The target is the Veg protein, from the Terrabacteria group: MIEKIKNNLKEHLGEEVKIVFNSGRNRVEEYNAIITQMYNFVFVVKLIDGVNETKSFTYSDILTQTVEIQYQQK

The starting binder is an antibody Fv: VH: EVQLVESGGGVVQPGGSLRLSCAASGFTLNNYFMHWVRQAPGKGLEWVSVIFGGSDSAYYADSVKGRFSISRDDSKNSLYLQMNSLRTEDTALYYCAKDLHDPSIDDGEAYTALDVWGQGTTVTVSS VL: QSVLTQPPSASGTPGQRVTISCSGSSSNIGSYYVNWYQQLPGTAPKLLIYSNNKRPSGVPDRFSGSKSGTSASLAISGLQSEDEADYYCAAEDDDIPYVFGGGTKLTVL

Folding the sequences together gives this model.
Amino acid sequence: MIEKIKNNLKEHLGEEVKIVFNSGRNRVEEYNAIITQMYNFVFVVKLIDGVNETKSFTYSDILTQTVEIQYQQK
Amino acid sequence: EVQLVESGGGVVQPGGSLRLSCAASGFTLNNYFMHWVRQAPGKGLEWVSVIFGGSDSAYYADSVKGRFSISRDDSKNSLYLQMNSLRTEDTALYYCAKDLHDPSIDDGEAYTALDVWGQGTTVTVSS
Amino acid sequence: QSVLTQPPSASGTPGQRVTISCSGSSSNIGSYYVNWYQQLPGTAPKLLIYSNNKRPSGVPDRFSGSKSGTSASLAISGLQSEDEADYYCAAEDDDIPYVFGGGTKLTVL
Repeated sequence: MIEKIKNNLKEHLGEEVKIVFNSGRNRVEEYNAIITQMYNFVFVVKLIDGVNETKSFTYSDILTQTVEIQYQQK
Repeated sequence: EVQLVESGGGVVQPGGSLRLSCAASGFTLNNYFMHWVRQAPGKGLEWVSVIFGGSDSAYYADSVKGRFSISRDDSKNSLYLQMNSLRTEDTALYYCAKDLHDPSIDDGEAYTALDVWGQGTTVTVSS
Repeated sequence: QSVLTQPPSASGTPGQRVTISCSGSSSNIGSYYVNWYQQLPGTAPKLLIYSNNKRPSGVPDRFSGSKSGTSASLAISGLQSEDEADYYCAAEDDDIPYVFGGGTKLTVL
């Protein structure tokens, strides 16, 4: 489960993705970002519209659907 | 000029609580992964917790999970460790430490290396 | 028992070369970079080696690191009395975000 998530993210390193973050209490945030780094428990994205702004998410956040990654078609 | 200073240690009874603080200067704390590492008297280093830069996501050692909470306050450029339900085995010198890599400007290599440490703050849990 | 195993002690005389071993598994040293920390008596740890074999600015070139399979080694050549310290290896792990070895106390005779 986590390994499949890691492999999928690894295939899209450096690519533009859309990130949907479900922060709870019916709050949903969306980001256009590039996946730049992967650590053992966390990955890092760089926001396209932010000046040097980055965010980190855990692989567990994807597993629990707190975070959804929408890959670009192709 | 890059500096970390811990505070908030003290003597507390088992089951008590303490909040440790770590004030950062010379860098923007929120840009980096920040860690707590502890060292019991006469013992080795034990990793305790990490909070990731640009995120509220955190991980904990199994020995403290559910009892400790790591956080930061960007307006004060400070890191915190809230310690609840303290046990005698939590007695240690607690260090905060900065990860070497700045994810906002560094390229691809993404491995933890703790390049700046504070002096530590002592926590004693005794009845 | 520590996830990363180090000898509890090592010793040498000034000018000697000493090595400190760090033994792990495929879930840590076999998959991730190894770091070394030096802790002088009464002080905070200091990053000595990162990414297996790289030295931060200010660390003398007589300190070197290497990694083979699931083991790593710190070598100190031209041993000096100020090298008397505790040395810790560390790495990321598949199950724990970061782990330290048990530490090696180096005595300079």

The site centres on the target's Y39, N40 and F41 loop and the strands beside it. Heavy-chain loops cover Q37, Y39, F41, V42, V44, K46, S56 and T58, while the light chain gathers around N40 and F41.

Binder residues carry H: or L: for the heavy or light chain, and target residues have no prefix. Numbering is sequential along each chain. All structures and binding effects here come from computational prediction, and none was measured in a lab. Each mutant is built on the best design so far, called the reference, and compared with it.

## Mutant 1: H:S57->Q

H:S57, in CDR-H2, only grazes T58 and D61. Following H:S57->Q, the binder is predicted to bind much more strongly, and this becomes the reference.

The longer glutamine still just brushes the same residues. The visible gains are in CDR-H3, where H:D99 now rests against Y39 and hydrogen-bonds to it, and H:D102 makes a backbone hydrogen bond with Q37, although H:P103 leaves V44. The effect may be indirect, since the local contacts don't explain it.

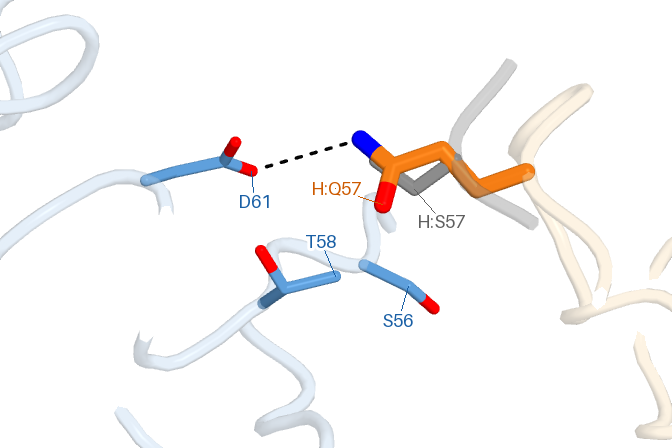
H:S57->Q beside S56, T58 and D61, with the old side chain in gray, the new one in orange and target residues in blue. In every panel, a dashed line is a polar contact in that particular model; the text follows the consensus of the predictions, so the two can differ.

## Mutant 2: H:G108->L

H:G108, in CDR-H3, hydrogen-bonds backbone to backbone with T36 and M38. The modelled effect of H:G108->L is reduced binding, so glycine stays.

Leucine loses that pairing and only skims L13 and T36. Nearby, H:P103 loses its hydrogen bond to T36, and H:I105 and H:D107 lose theirs to Q37. Having no side chain probably lets glycine lie close along the target strand.

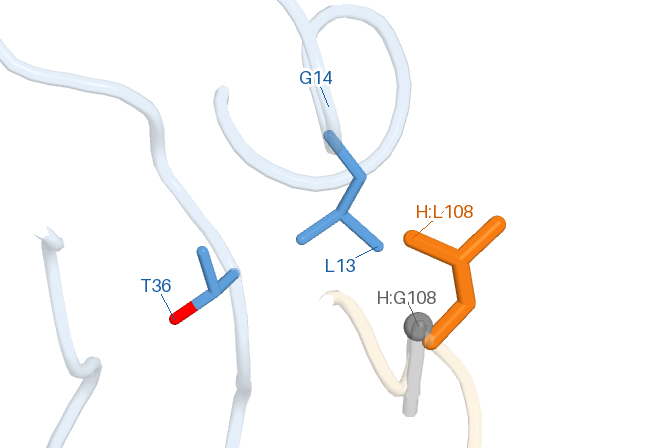
H:G108->L with L13, G14 and T36.

## Mutant 3: H:T112->L

H:T112, also in CDR-H3, has only a glancing contact with Y39. The prediction for H:T112->L is that binding is sharply down, and the mutation is dropped.

The model cannot place this mutant reliably, so there are no new contacts to interpret. Threonine may help shape the loop in a way that the larger, nonpolar leucine cannot, but that is a guess.

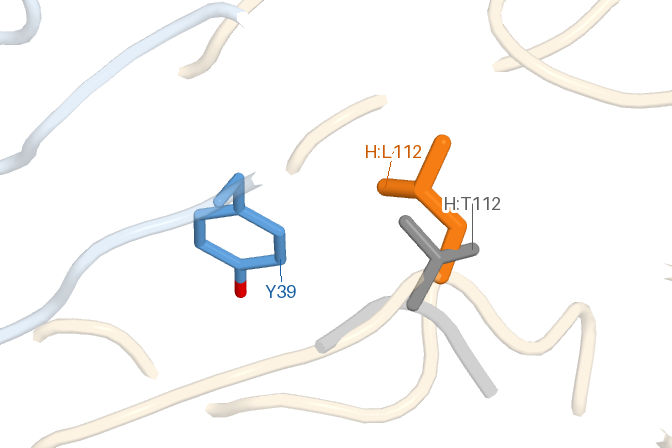
H:T112->L near Y39.

## Mutant 4: H:Y59->F

H:Y59, in CDR-H2, lies against F41. Relative to the reference, H:Y59->F seems to leave predicted complex formation about the same, and tyrosine is retained.

Phenylalanine keeps the F41 contact and adds T58, while L:E92 slips off Y39. The ring probably does the work here, with the hydroxyl contributing little.

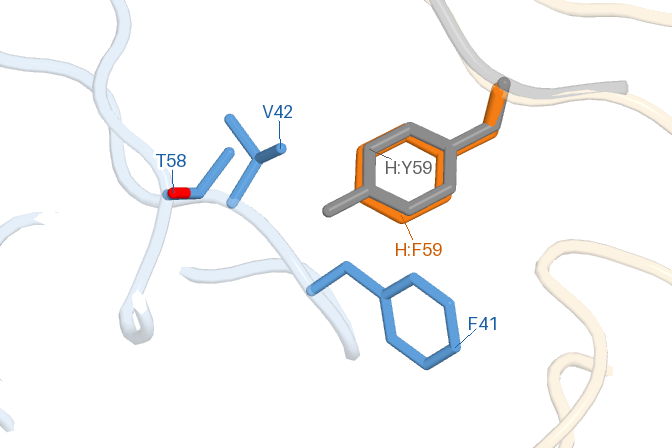
H:Y59->F with F41, V42 and T58.

## Mutant 5: L:D95->N

L:D95, in CDR-L3, sits at the fringe of F41. After L:D95->N, the binder is expected to bind more weakly, so aspartate stays.

Asparagine touches F41 just as lightly, and the distant H:D107 loses its hydrogen bond to Q37. The swap keeps the size and removes a negative charge, but the contacts don't show why that would matter.

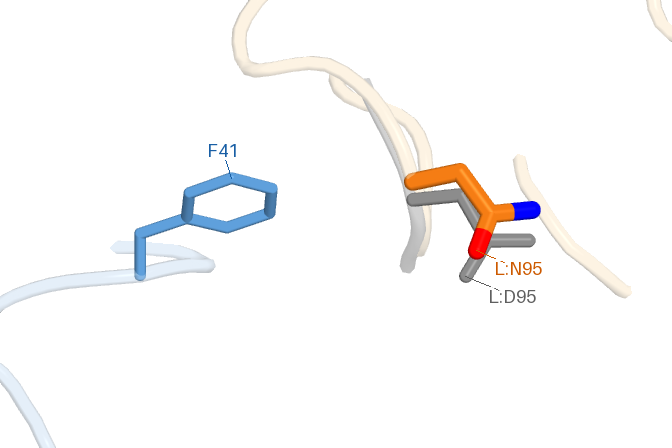
L:D95->N next to F41.

## Mutant 6: H:F52->Y

H:F52, in CDR-H2, presses against V42. Computed target engagement improves with H:F52->Y, which joins H:Q57 in the reference.

Tyrosine keeps the V42 contact, and its neighbours gain: H:F33 meets S56, H:S55 hydrogen-bonds to S56, and H:Y111 settles against Y39. The added hydroxyl has no evident target partner. It may suit a spot bordered by polar S56 and T58, helping the surrounding residues fit.

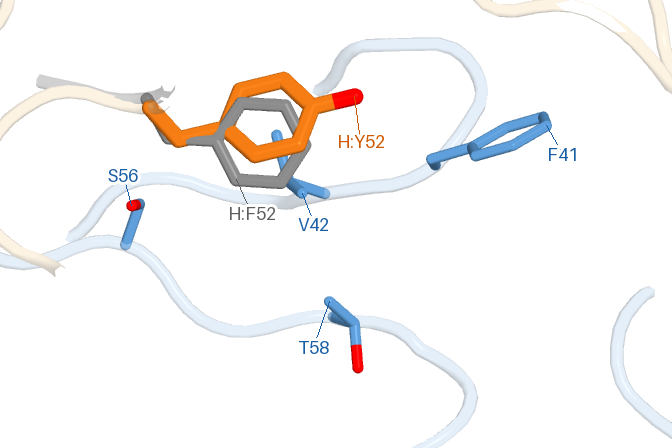
H:F52->Y among F41, V42, S56 and T58.

## Mutant 7: H:I105->Y + L:I96->V

H:I105 in CDR-H3 makes a backbone hydrogen bond with Q37, and L:I96 in CDR-L3 makes one with N40. With H:I105->Y + L:I96->V, predicted binding is up, and both mutations are carried forward.

Both bonds survive, as backbone bonds can when side chains change. H:D107 now also leans on Q37, and H:Y111 pairs its backbone with that of M38. CDR-H3 appears to sit more snugly, but neither mutation can be credited individually.

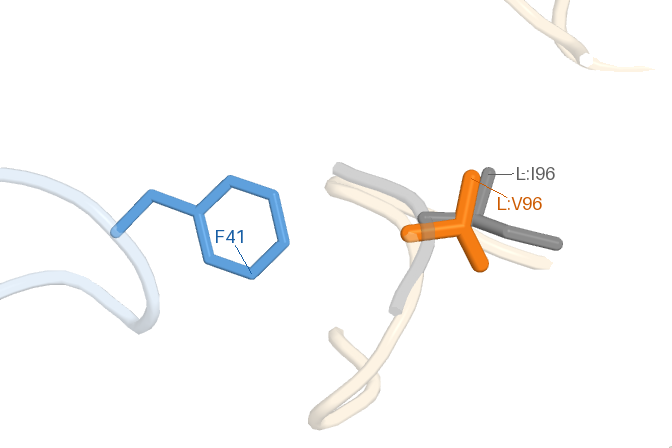
L:I96->V beside F41.

## Mutant 8: H:E109->R + L:E92->D

H:E109, in CDR-H3, lies against the helix residue K10 and forms a salt bridge with it. L:E92, in CDR-L3, contacts Y39 and N40 and hydrogen-bonds to the N40 backbone. In the model, H:E109->R + L:E92->D disfavors complex formation, and neither is kept.

Arginine replaces the salt bridge with a positive charge beside the positive K10. The shorter aspartate still touches N40 but loses Y39 and the hydrogen bond. H:P103 and H:D107 also lose their bonds to T36. Either mutation could plausibly be responsible.

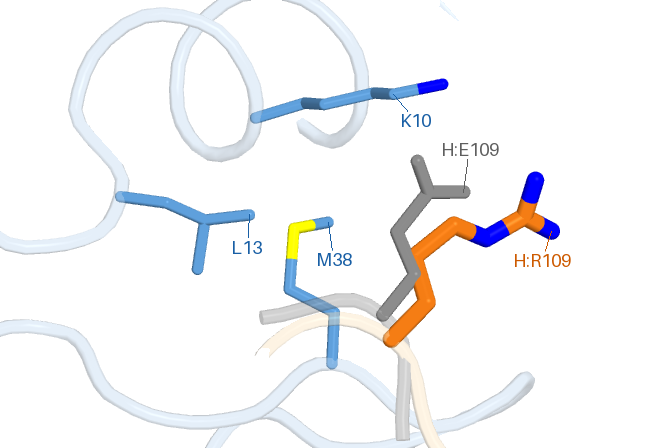
H:E109->R with K10, L13 and M38.

## Mutant 9: H:H101->N + H:Y111->T

In CDR-H3, H:H101 hydrogen-bonds to Y39, while H:Y111 covers M38 and Y39 and pairs with the M38 backbone. Following H:H101->N + H:Y111->T, the binder is predicted to bind more weakly, and the reference stands.

Asparagine preserves the bond to Y39, but threonine gives up M38 and scarcely reaches Y39. H:D99 also stops resting on Y39, and a new hydrogen bond from H:Q57 to D61 apparently doesn't compensate. The lost ring is a suspect, though this pair cannot settle the question.

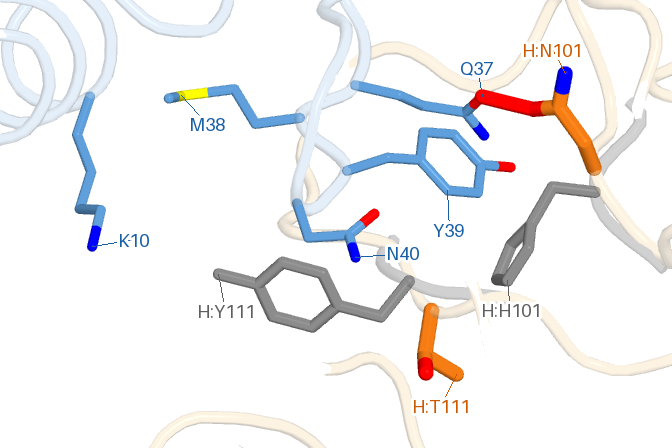
H:H101->N + H:Y111->T with K10, Q37, M38, Y39 and N40.

## Mutant 10: H:H101->N

Here H:H101, with its hydrogen bond to Y39, changes alone. The computed effect of H:H101->N is greatly reduced binding, so histidine stays.

Asparagine now touches Y39 without bonding to it. H:D99 loses its hold on Y39, and H:D107 its backbone pairing with T36. Histidine may organize this cluster better, since H:D99's fit suffers in both asparagine mutants. Why the single mutation fares worse than the pair is unclear, though the pair did retain the bond from position 101 to Y39.

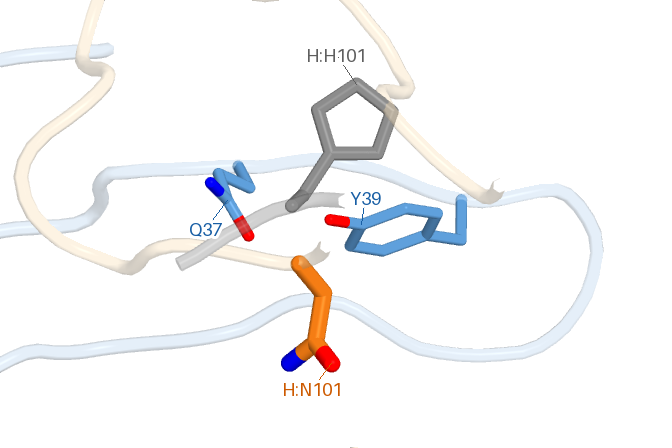
H:H101->N beside Q37 and Y39.

## Mutant 11: H:Y111->T

H:Y111, which spans M38 and Y39, now changes alone. For H:Y111->T, the model puts binding down, and tyrosine remains.

Threonine again loses M38, backbone pairing included, and only brushes Y39. H:H101 moves against Y39, but L:E92 comes away from it. A small side chain probably cannot cover the methionine and aromatic surfaces that tyrosine's broad ring does.

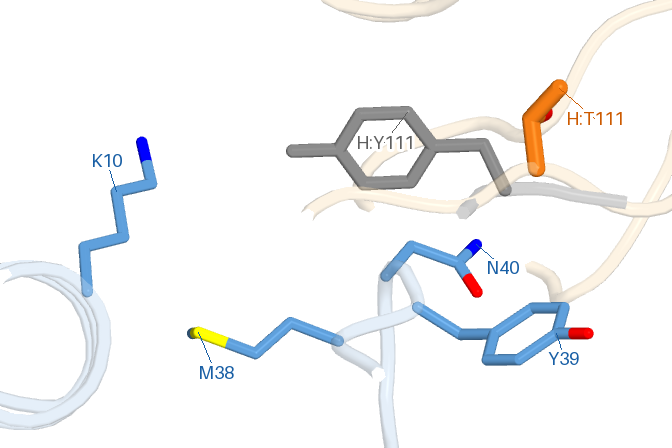
H:Y111->T with K10, M38, Y39 and N40.

## Mutant 12: L:E92->D

L:E92 reaches both Y39 and N40, including the N40 backbone. Relative to the reference, L:E92->D alone is predicted to disfavor the complex, and it is set aside.

Aspartate keeps the charge but is a methylene shorter, and it retains only a contact with N40. H:Y111 also loses M38, and H:A110 comes off Q37. Reach seems to matter. This mutation could account for the loss in mutant 8, so the cost of H:E109->R itself remains unknown.

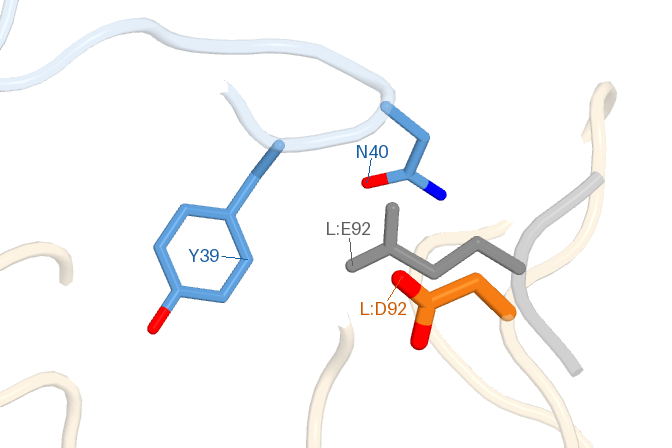
L:E92->D beside Y39 and N40.

## Mutant 13: H:A110->G

H:A110, in CDR-H3, tucks against Q37 and Y39 and pairs backbones with M38. After H:A110->G, the binder is expected to bind far more weakly, so alanine stays.

Glycine keeps the backbone pairing but loses the Q37 and Y39 contacts, and H:P103 and H:D107 lose their bonds to T36. Alanine's methyl group probably fills a small space while also restraining a loop that glycine would leave more flexible.

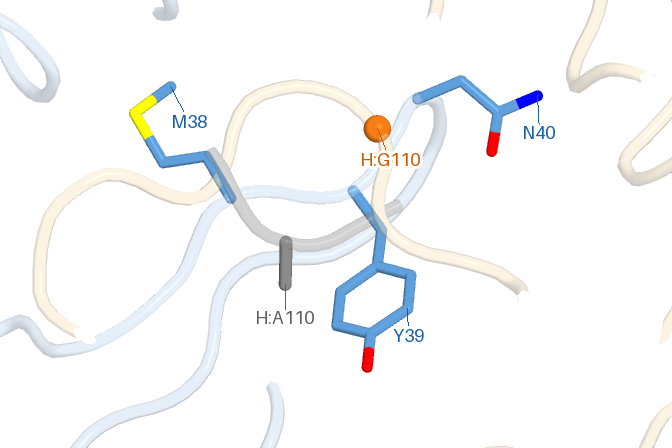
H:A110->G with M38, Y39 and N40, showing the old binder laid onto the new pose.

## Mutant 14: L:E92->Q

L:E92, the glutamate against Y39 and N40, is this time swapped for its amide. Modelled engagement is greatly reduced by L:E92->Q, and glutamate remains.

Glutamine holds on to N40 and its backbone hydrogen bond but loses Y39. H:D99 also comes off Y39, and H:P103 loses T36 and T54. Taken with the aspartate result, this suggests the position needs both length and negative charge, although no salt bridge to the target explains the charge preference.

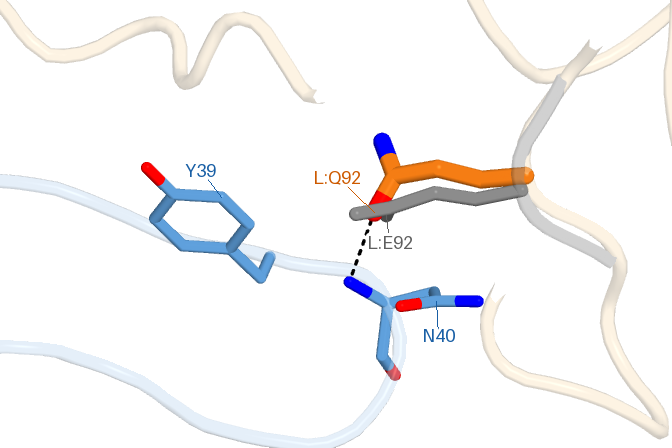
L:E92->Q beside Y39 and N40.

## Mutant 15: H:D102->E

H:D102, in CDR-H3, makes a backbone hydrogen bond with Q37. With H:D102->E, computed binding is down, and the reference is unchanged.

Glutamate makes no consistent contact with the target. H:D107 no longer leans on Q37, and H:Y111 loses M38. Since the charge is the same, the extra length probably disturbs the shape of the loop.

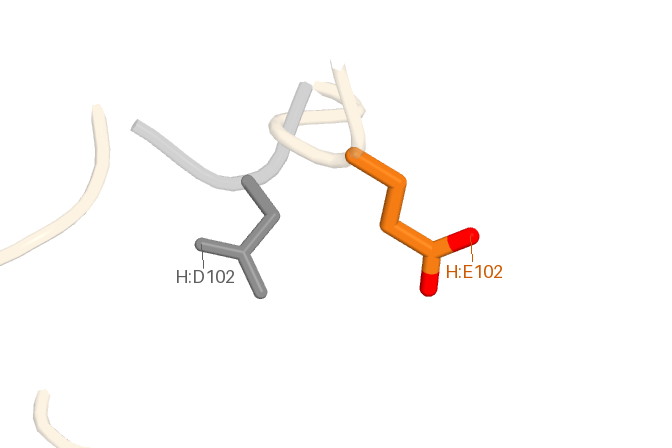
H:D102->E, with no target residue close enough to be drawn.

## Mutant 16: H:G53->A + H:Y111->T

H:G53, in CDR-H2, makes a backbone hydrogen bond with S56, and H:Y111 lies across M38 and Y39. The prediction is that H:G53->A + H:Y111->T disfavors complex formation, so neither is adopted.

Alanine keeps its bond and adds backbone pairing with S56, but H:S55 loses its own bond there, and L:Y32 loses one to K6. Threonine once more leaves M38. Because H:Y111->T is unfavorable alone, all we learn about alanine is that it fails to rescue it.

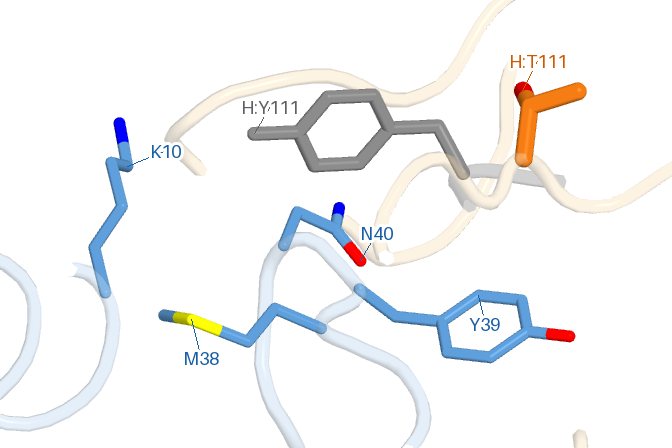
H:Y111->T with K10, M38, Y39 and N40.

## Mutant 17: L:Y32->Q

L:Y32, in CDR-L1, rests on N40 and hydrogen-bonds to K6. Following L:Y32->Q, the binder is predicted to bind much more weakly, and tyrosine stays.

Glutamine loses K6 and only skims N40. In CDR-H3, H:Y105 loses its bond to Q37 and H:Y111 its backbone pairing with M38. Tyrosine's rigid ring likely covers N40 while holding the hydroxyl toward K6, a combination that flexible glutamine doesn't reproduce.

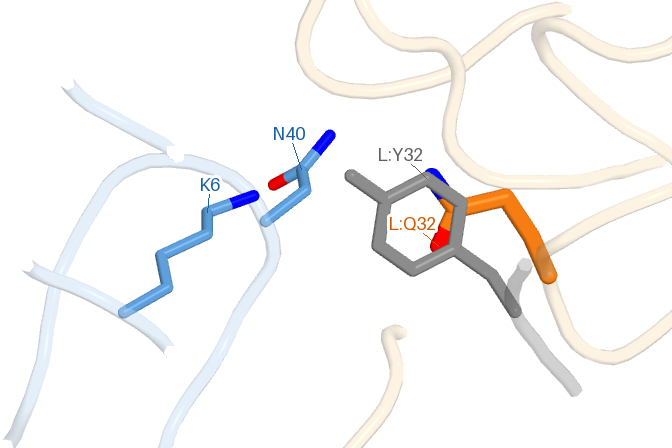
L:Y32->Q with K6 and N40.

## What this target wants

The best design is mutant 7, carrying H:F52->Y + H:S57->Q + H:I105->Y + L:I96->V: VH: EVQLVESGGGVVQPGGSLRLSCAASGFTLNNYFMHWVRQAPGKGLEWVSVIYGGSDQAYYADSVKGRFSISRDDSKNSLYLQMNSLRTEDTALYYCAKDLHDPSYDDGEAYTALDVWGQGTTVTVSS VL: QSVLTQPPSASGTPGQRVTISCSGSSSNIGSYYVNWYQQLPGTAPKLLIYSNNKRPSGVPDRFSGSKSGTSASLAISGLQSEDEADYYCAAEDDDVPYVFGGGTKLTVL

It is predicted to bind far better than the starting design, though its modelled interface is only moderately confident.

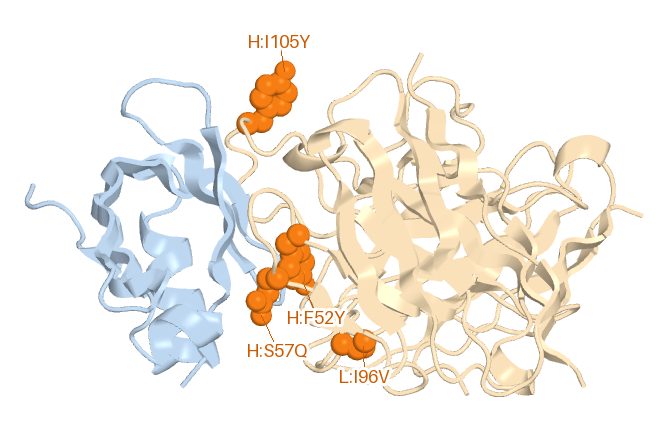
The final complex, with the target in pale blue, the binder in pale orange and side chains that differ from the start as orange spheres.

The predictions favor a CDR-H3 that lies closely along T36, Q37 and M38, held largely by backbone hydrogen bonds. That fit goes with glycine at H:108, alanine at H:110, aspartate at H:102 and threonine at H:112. Around Y39, they favor H:H101 alongside H:D99, with the broad ring of H:Y111 extending over M38. H:E109 complements K10, though its contribution was never isolated.

On the light chain, the predictions favor a long, acidic side chain at L:92 for Y39 and N40, tyrosine at L:32 for N40 and K6, and aspartate at L:95. In CDR-H2, they favor tyrosine at H:52 over V42 and glutamine at H:57 near T58, while either tyrosine or phenylalanine serves at H:59 against F41. H:Y105 and L:V96 are supported only as a pair.

The changes to avoid, on these predictions, are putting leucine at H:108 or H:112, trimming side chains around Y39 and N40, and altering the length or charge of the acidic residues tested, even by seemingly conservative swaps.